Mutational analysis of a nanobody designed against a FecR domain-containing protein

Target, from a FecR domain-containing protein of Pseudomonadota: MRAMAAAAVLAMLVAWPEAWLRLQADHRSSHVVQNVTLPDGSRAVLDADSAIAVRFDAHAREVELLRGRVWFEVSPDAQRRFGVRA

Starting nanobody (VHH): QVKLQQSGGGLVQPGGSLRLSCAASESVFRILGMGWYRQAPGNQRELVATITSGGTKNYADSVKGRFTISRDNAKNTVYLQMNNLEPGDTAVYYCNLLEIDDDGWYYFYWGQGTQVTVSS

Computed backbone of the complex, before any changes:
């Protein structure tokens, strides 16, 4: 009789890729382009249905493209390289 | 981590020449391109010149015929020879470098900036 429990488990399994993306993504766009200002003042323009994870520290500025397409306008910083991986 | 060290700026009279240098601190796995940008007070950053790993050069219209970009691959150094300088060339000049590493990361590196001032 675990129909409600089974439906909840199924919903979690079906939604798990999106939940995983939400846990990893720092910025996500829906059906419209989204402009984001990164912690260093750089700009990111997320195309529709895009997601990025942002990991900046004292040595590097790194952005991982989790889904979609993103355009960057990077602020100069001679102390920290700017890295992107898709 | 690679560092870009710039040199060669300064104060010069109109019509004068300067050569900017930008050297990478160590070997870079795979350079895709290097270039020069400039930013004057109150303006957005402007592309000046680029050179790809294959040697293809590109210049902003405002500097064509006056500026020459070149590379010394043995020294991982890019140069910008600036001739017939005008007051409108006054700016901080930044070099940059684009690499791709063997893990698929694209890394952008920027130099510290070199002031060029063209004044009578």
């Amino acid at each position: 009789m675990r129909a409600m429990a089974a439906a909840a488990v199924l919903a979690m399994l079906v939604a798990w890729p999106e939940a995983w993306l939400r846990l990893q993504a720092d910025h996500r766009s829906s059906h419209v382009v989204q402009n984001v200002t990164l912690p260093d003042g750089s700009r990111a323009v997320l195309d529709a249905d895009s997601a990025i994870a942002v990991r900046f520290d004292a040595h590097a500025r790194e952005v991982e493209l989790l889904r979609g397409r993103v355009w960057f306008e990077v602020s100069p910083d001679a102390q920290r390289r700017f890295g992107v991986r898709a | 981590q690679v560092k870009l060290q710039q040199s060669g700026g300064g104060l010069v009279q109109p019509g004068g020449s300067l050569r900017l240098s930008c050297a990478a601190s160590e070997s870079v796995f795979r350079i895709l391109g290097m270039g020069w940008y400039r930013q004057a007070p109150g303006n957005q950053r402007e592309l000046v010149a680029t050179i790809t790993s294959g040697g293809t050069k590109n210049y902003a219209d405002s500097v064509k015929g006056r500026f020459t970009i070149s590379r010394d691959n043995a020294k991982n150094t890019v140069y910008l020879q600036m001739n017939n300088l005008e007051p409108g060339d006054t700016a901080v000049y930044y070099c940059n470098l684009l690499e791709i590493d063997d893990d698929g990361w694209y890394y952008f590196y920027w130099g510290q900036g070199t002031q060029v001032t063209v004044s009578s």

The site comprised target strand residues E62, V63 and F82 to R85, with loop residues V74 to R81. Nanobody CDR3 residues 105 to 109 lay along the F82 strand, while framework residues Q1, K3, R45 and W110 met the loop. Numbering is sequential along each chain and follows no antibody scheme. All structures and binding effects were computed, and none was measured. Each round mutated the best nanobody so far, termed the template, and was compared with it.

Round 1 tested Y106D+Y107F+F108L+Y109V. Y106 and F108 made backbone hydrogen bonds with target V84 and F82, while Y107 and Y109 hydrogen-bonded to target E62 and R81. For this variant, the interface was predicted to be far weaker. No reliable pose emerged. Losing the tyrosine hydroxyls and much aromatic surface may have contributed, but the mutations could not be judged separately.

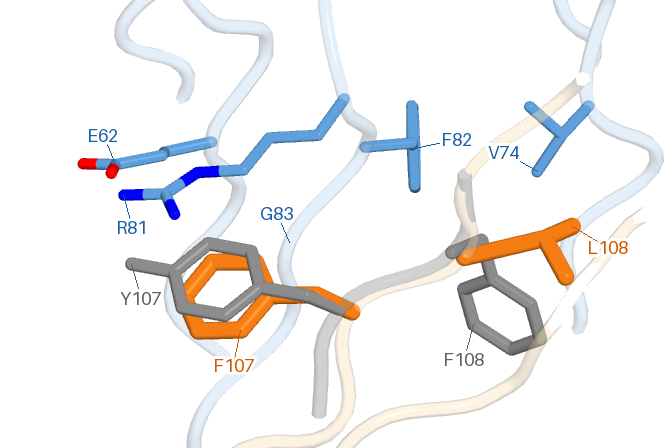
Y107F and F108L overlaid on the template pose near target E62, R81 and F82, with old side chains gray, new ones orange and target residues blue. Here and below, any dashes link polar atoms that lie close in one sampled model; a bond that most other predictions lack is treated as absent in the text.

Round 2 tested Y107N alone. Besides its hydrogen bond, Y107 rested against target E62, R81 and G83. Predicted binding went down sharply, and the variant could not be placed with confidence. Asparagine can form hydrogen bonds, but is probably too short to cover the surface that the ring occupied.

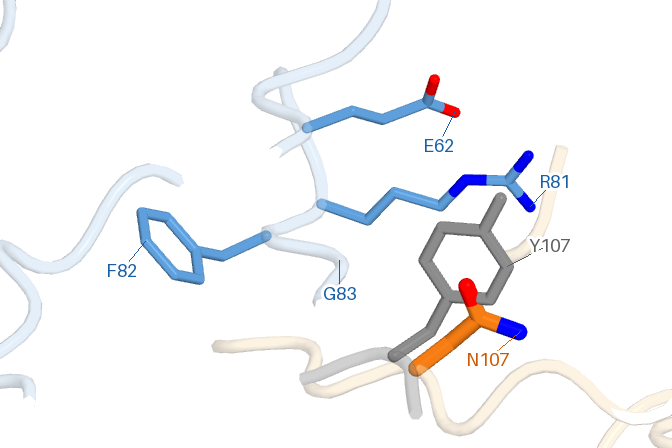
Y107N overlaid on the template pose near target E62, R81, F82 and G83.

Round 3 tested W105Y+Y106L+Y107W+F108M. W105 lay across target E62, V63 and G83 to R85, and the other three residues followed the target strand from V84 to R81. The binding prediction was a loss. With no dependable pose and four aromatic residues replaced at once, the cause remained unresolved.

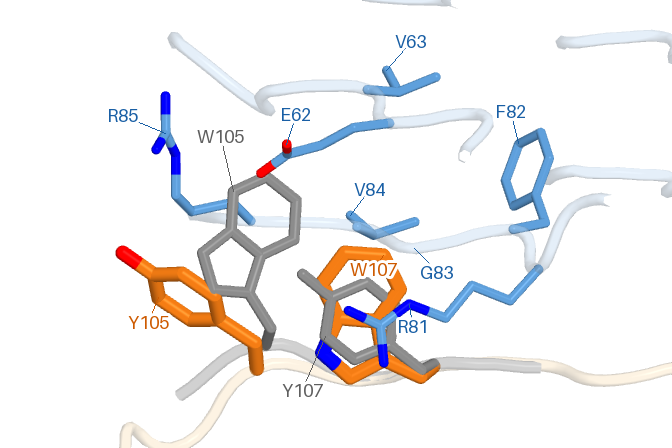
Y107W and W105Y near target E62, V63 and R81 to R85.

Round 4 tested G104P+Y107R+F108Y+Y109M. G104 only grazed target V84 and R85, whereas Y107, F108 and Y109 engaged target E62, F82 and R81, respectively. The variant was predicted to bind much more loosely, and its placement was uncertain. Arginine at 107 could in principle pair with target E62, but would also sit near the like-charged R81. Proline may additionally have constrained the CDR3 backbone.

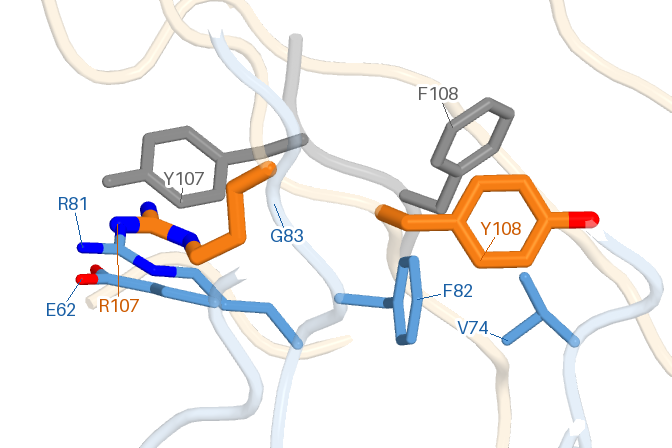
F108Y and Y107R overlaid on the template pose near target E62, V74, R81 and F82.

Round 5 tested Y106R+Y107F+F108W+Y109T, in the stretch that bonded to the target backbone at V84 and F82 and to target E62 and R81. The modelled interface was far poorer, with no trustworthy pose. As in round 1, both hydrogen-bonding tyrosines were gone and position 109 carried a small branched residue, a possible shared cause.

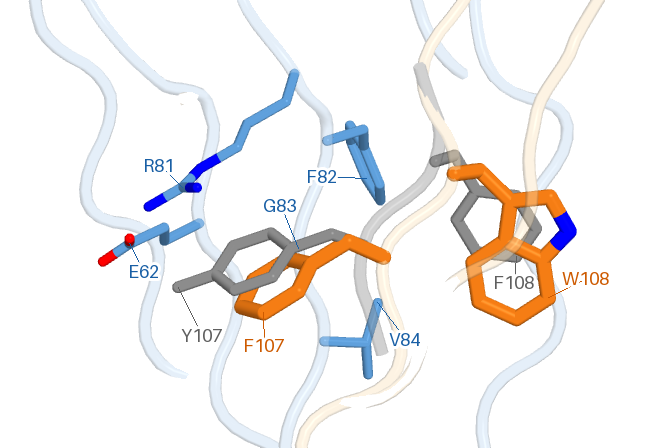
F108W and Y107F overlaid on the template pose near target E62, R81, F82 and V84.

Round 6 tested Y107W alone, replacing the tyrosine that hydrogen-bonded to target E62 and contacted R81 and G83. Predicted binding went up, and the variant became the template. W107 lacked the hydrogen bond but packed against target E62, R81, F82 and G83. Elsewhere, nanobody Y94 gained contact with target P76, while K3 lost its bond to the target Q79 backbone and W105 left target V63. The broad indole suits a surface beside glycine, which has no side chain in the way, and coverage apparently mattered more than the hydroxyl. The loss in round 3 thus probably arose from the accompanying mutations.

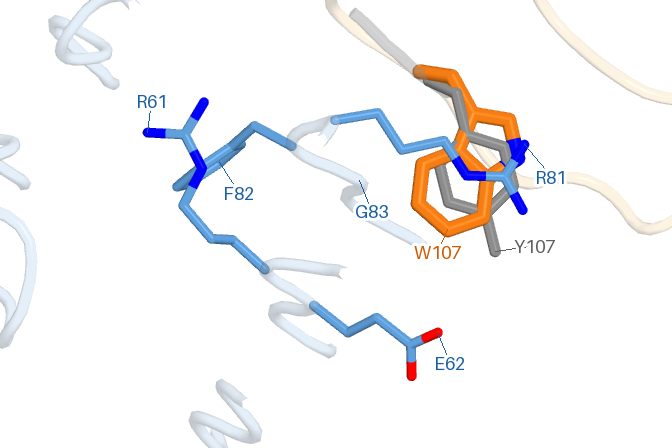
Y107W near target R61, E62, R81, F82 and G83.

Round 7 tested D103G+Y106F+F108I+Y109E. D103 scarcely reached target R85, Y106 and F108 bonded to the target strand, and Y109 both packed against and hydrogen-bonded to target R81. The computed effect on binding was a loss. The backbone bonds survived, I108 contacted target V74 in place of packing on F82, and E109 formed a salt bridge with target R81. An exposed charge pair may be a poor substitute for a ring lying against arginine, although Y109E was not isolated.

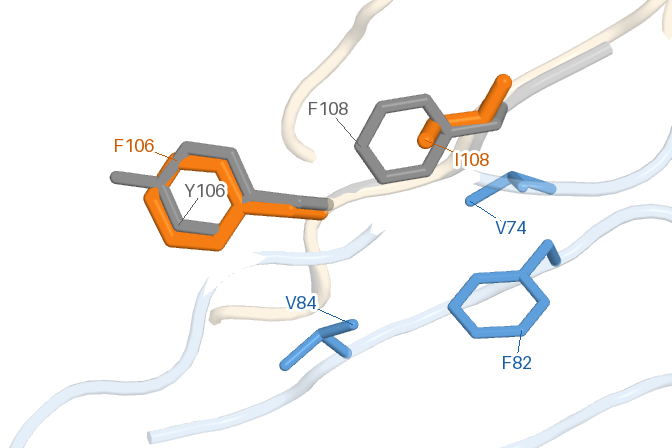
F108I and Y106F near target V74, F82 and V84.

Round 8 tested I100L, at a CDR3 position without persistent target contact. The variant was predicted to bind about as tightly as the template and was not retained. L100 also stayed clear of the target, and nanobody Y94 lost its contact with target P76. Exchanging similar hydrophobic residues away from the interface apparently mattered little.

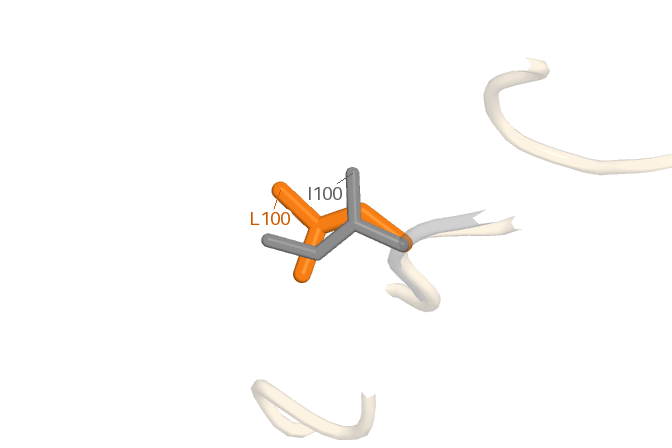
I100L, with no target residue close enough to be drawn.

Round 9 tested G104A, where glycine lightly brushed target V84 and R85. The predicted interface was essentially no stronger or weaker, and glycine was kept. A104 remained peripheral. Nanobody K3 regained its bond to target Q79 and W105 reached target E64, but these additions brought no evident benefit.

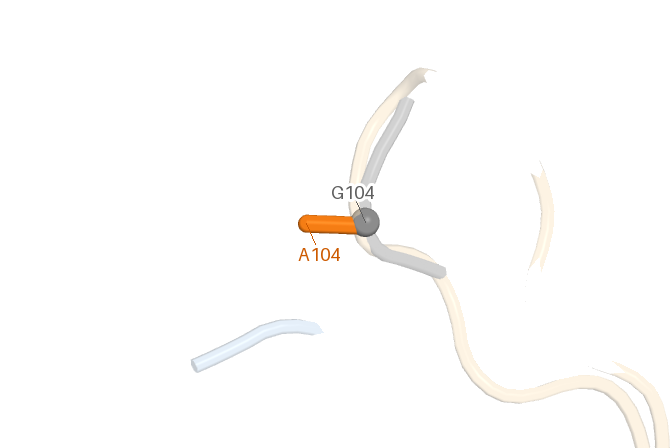
G104A, with no target residue near enough to appear.

Round 10 tested D103V+G104L+Y106W+F108W. The first two positions bordered target R85, and the last two bonded to target V84 and F82. Computed binding stayed about level, so the template stood. V103 and L104 remained marginal, the backbone bonds persisted and the K3 bond to target Q79 returned. W108 spread across target V74, F82 and V84, yet the extra hydrophobic bulk gave no net gain in this combination.

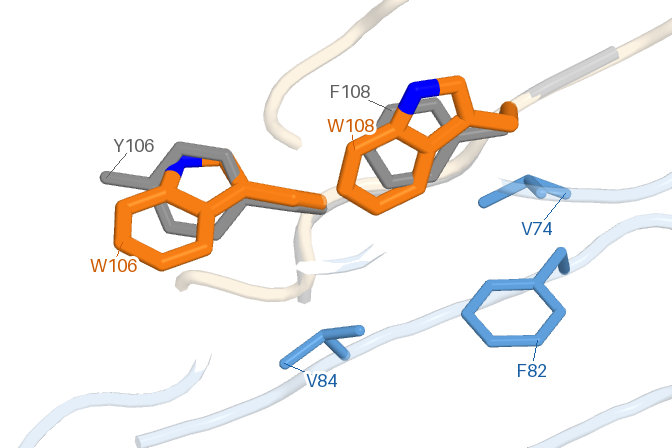
F108W and Y106W near target V74, F82 and V84.

Round 11 tested F108D, replacing a ring that packed against target F82 beside its backbone bond. The binding prediction was no appreciable change, and the mutation was set aside. D108 kept both the bond and the contact with F82, and nanobody K3 again bonded to target Q79. Tolerance of aspartate beside a hydrophobic patch suggested that this position contributed largely through its main chain.

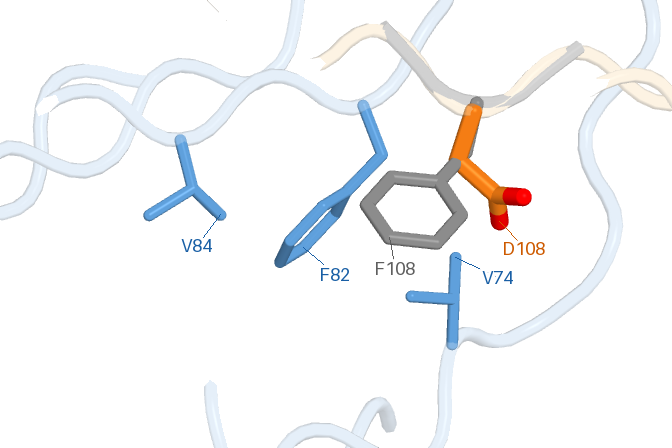
F108D near target V74, F82 and V84.

Round 12 tested D103S+W105D+Y106M+Y109V. D103 was peripheral and Y106 bonded to the target backbone, while W105 covered target E62 and G83 to R85, and Y109 held target R81. The variant was predicted to bind far more loosely and had no credible pose. The rings at 105 and 109 were both removed, and D105 would have placed a negative charge near target E62. Either could have contributed.

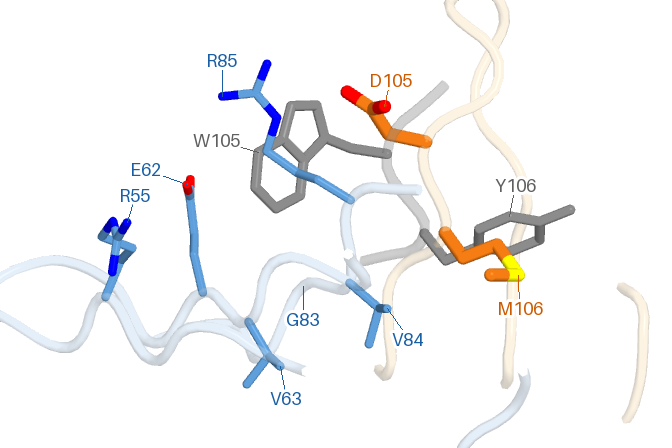
W105D and Y106M near target R55, E62, V63, V84 and R85.

Round 13 tested Y106F alone, at a residue whose only steady contact was a backbone bond with target V84. The modelled interface was about as strong as before, and the template was unchanged. F106 preserved the bond, suggesting that the hydroxyl was dispensable.

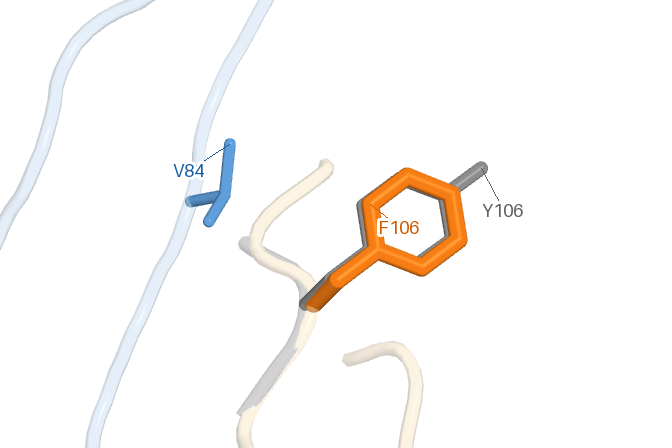
Y106F beside target V84.

Round 14 tested Y106M at the same backbone link to target V84. Predicted binding held steady, and tyrosine was kept. M106 made the same bond, so even the ring appeared unnecessary, as expected for pairing between main chains. Y106M was therefore unlikely to explain round 12 by itself.

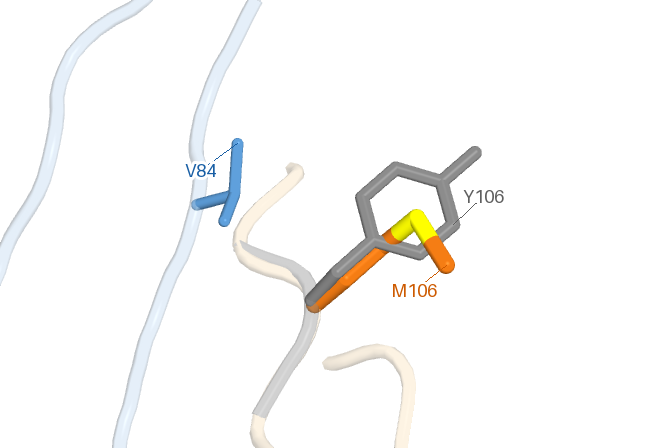
Y106M beside target V84.

Round 15 tested F29S+G33S+I100L+Y106W. CDR1 residues F29 and G33, like I100, made no lasting target contact, and Y106 bonded to target V84. The binding prediction was a gain, and all four mutations entered the template. S29, S33 and L100 stayed off the target and W106 kept the backbone bond, so the contacts did not explain the result. An indirect effect on loop conformation was possible, but no single mutation could be credited.

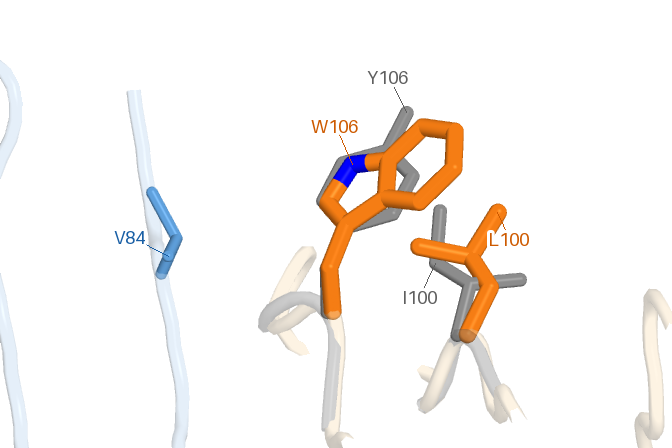
Y106W and I100L, with target V84.

Round 16 tested F108V. In this template, F108 packed against target V74 and F82 and bonded to the F82 backbone. The variant was predicted to bind more tightly and became the template. V108 retained the bond and the V74 contact but no longer packed against F82, while nanobody W110 gained contact with target S75. Valine favors strand conformations, and its compact, nonpolar side chain may have let the neighboring loop settle closer. Size alone seemed insufficient, since aspartate had brought no gain in an earlier template.

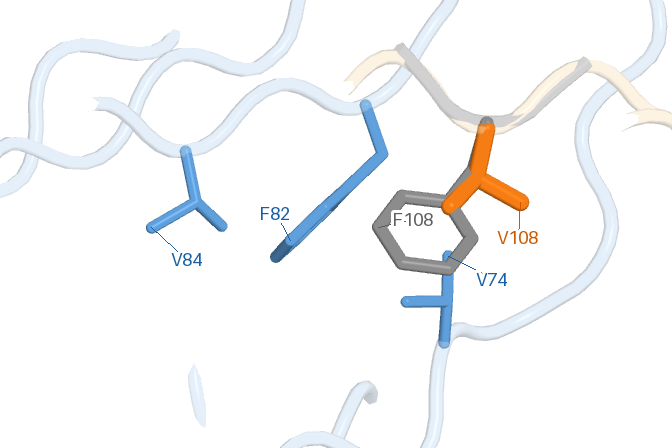
F108V near target V74, F82 and V84.

Round 17 tested W105F, replacing the indole that covered target E62, G83, V84 and R85. For this variant, the interface was predicted to be weaker, and tryptophan was kept. F105 touched the same residues, but nanobody W110 lost contact with target V74. The smaller ring probably covered the strand less fully and may have shifted the nanobody.

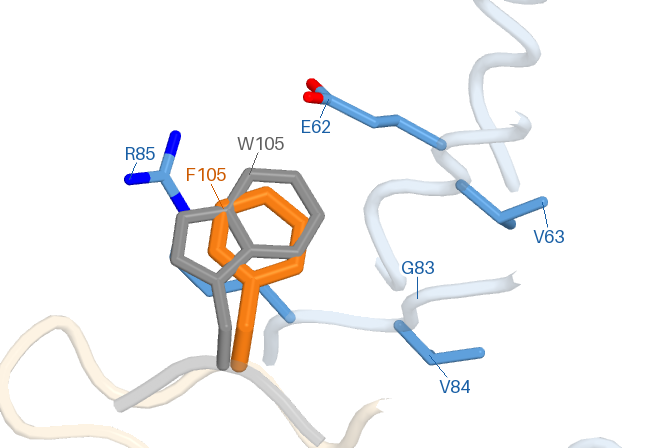
W105F near target E62, V63 and G83 to R85, with the template overlaid on the new pose.

The best design came from round 16 and carried F29S+G33S+I100L+Y106W+Y107W+F108V. It was predicted to bind far better than the starting nanobody, with a confidently modelled interface.

Final nanobody: QVKLQQSGGGLVQPGGSLRLSCAASESVSRILSMGWYRQAPGNQRELVATITSGGTKNYADSVKGRFTISRDNAKNTVYLQMNNLEPGDTAVYYCNLLELDDDGWWWVYWGQGTQVTVSS

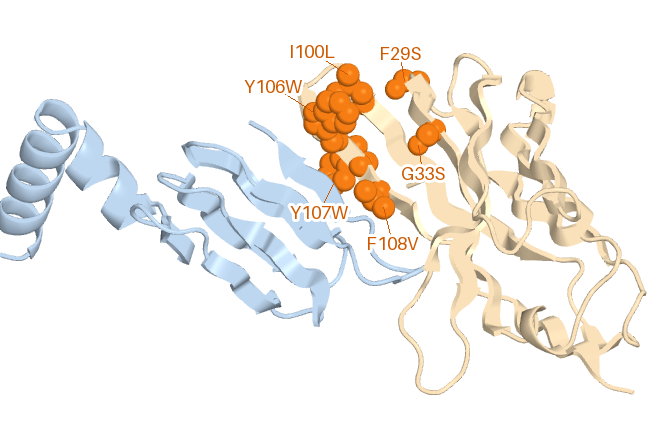
The final complex, with the target pale blue, the nanobody pale orange and side chains that differ from the start as orange spheres.

Overall, the predictions favored a CDR3 paired with target V84 and F82 through the backbone of positions 106 and 108, with tryptophans at 105 and 107 covering the surface around target E62 and G83. Position 106 accepted several large side chains, and 108 did best with valine against target V74. Tyrosine at 109 appeared worth keeping against target R81, since every variant lacking it fared worse, although it was never mutated alone. Framework residues Q1, K3, R45, Y94 and W110 completed the interface along the target loop. Added bulk at 103 and 104 showed no benefit. The predictions argued chiefly against a smaller ring at 105, a short polar residue at 107, and replacing several of the aromatic residues at 105, 107 and 109 together.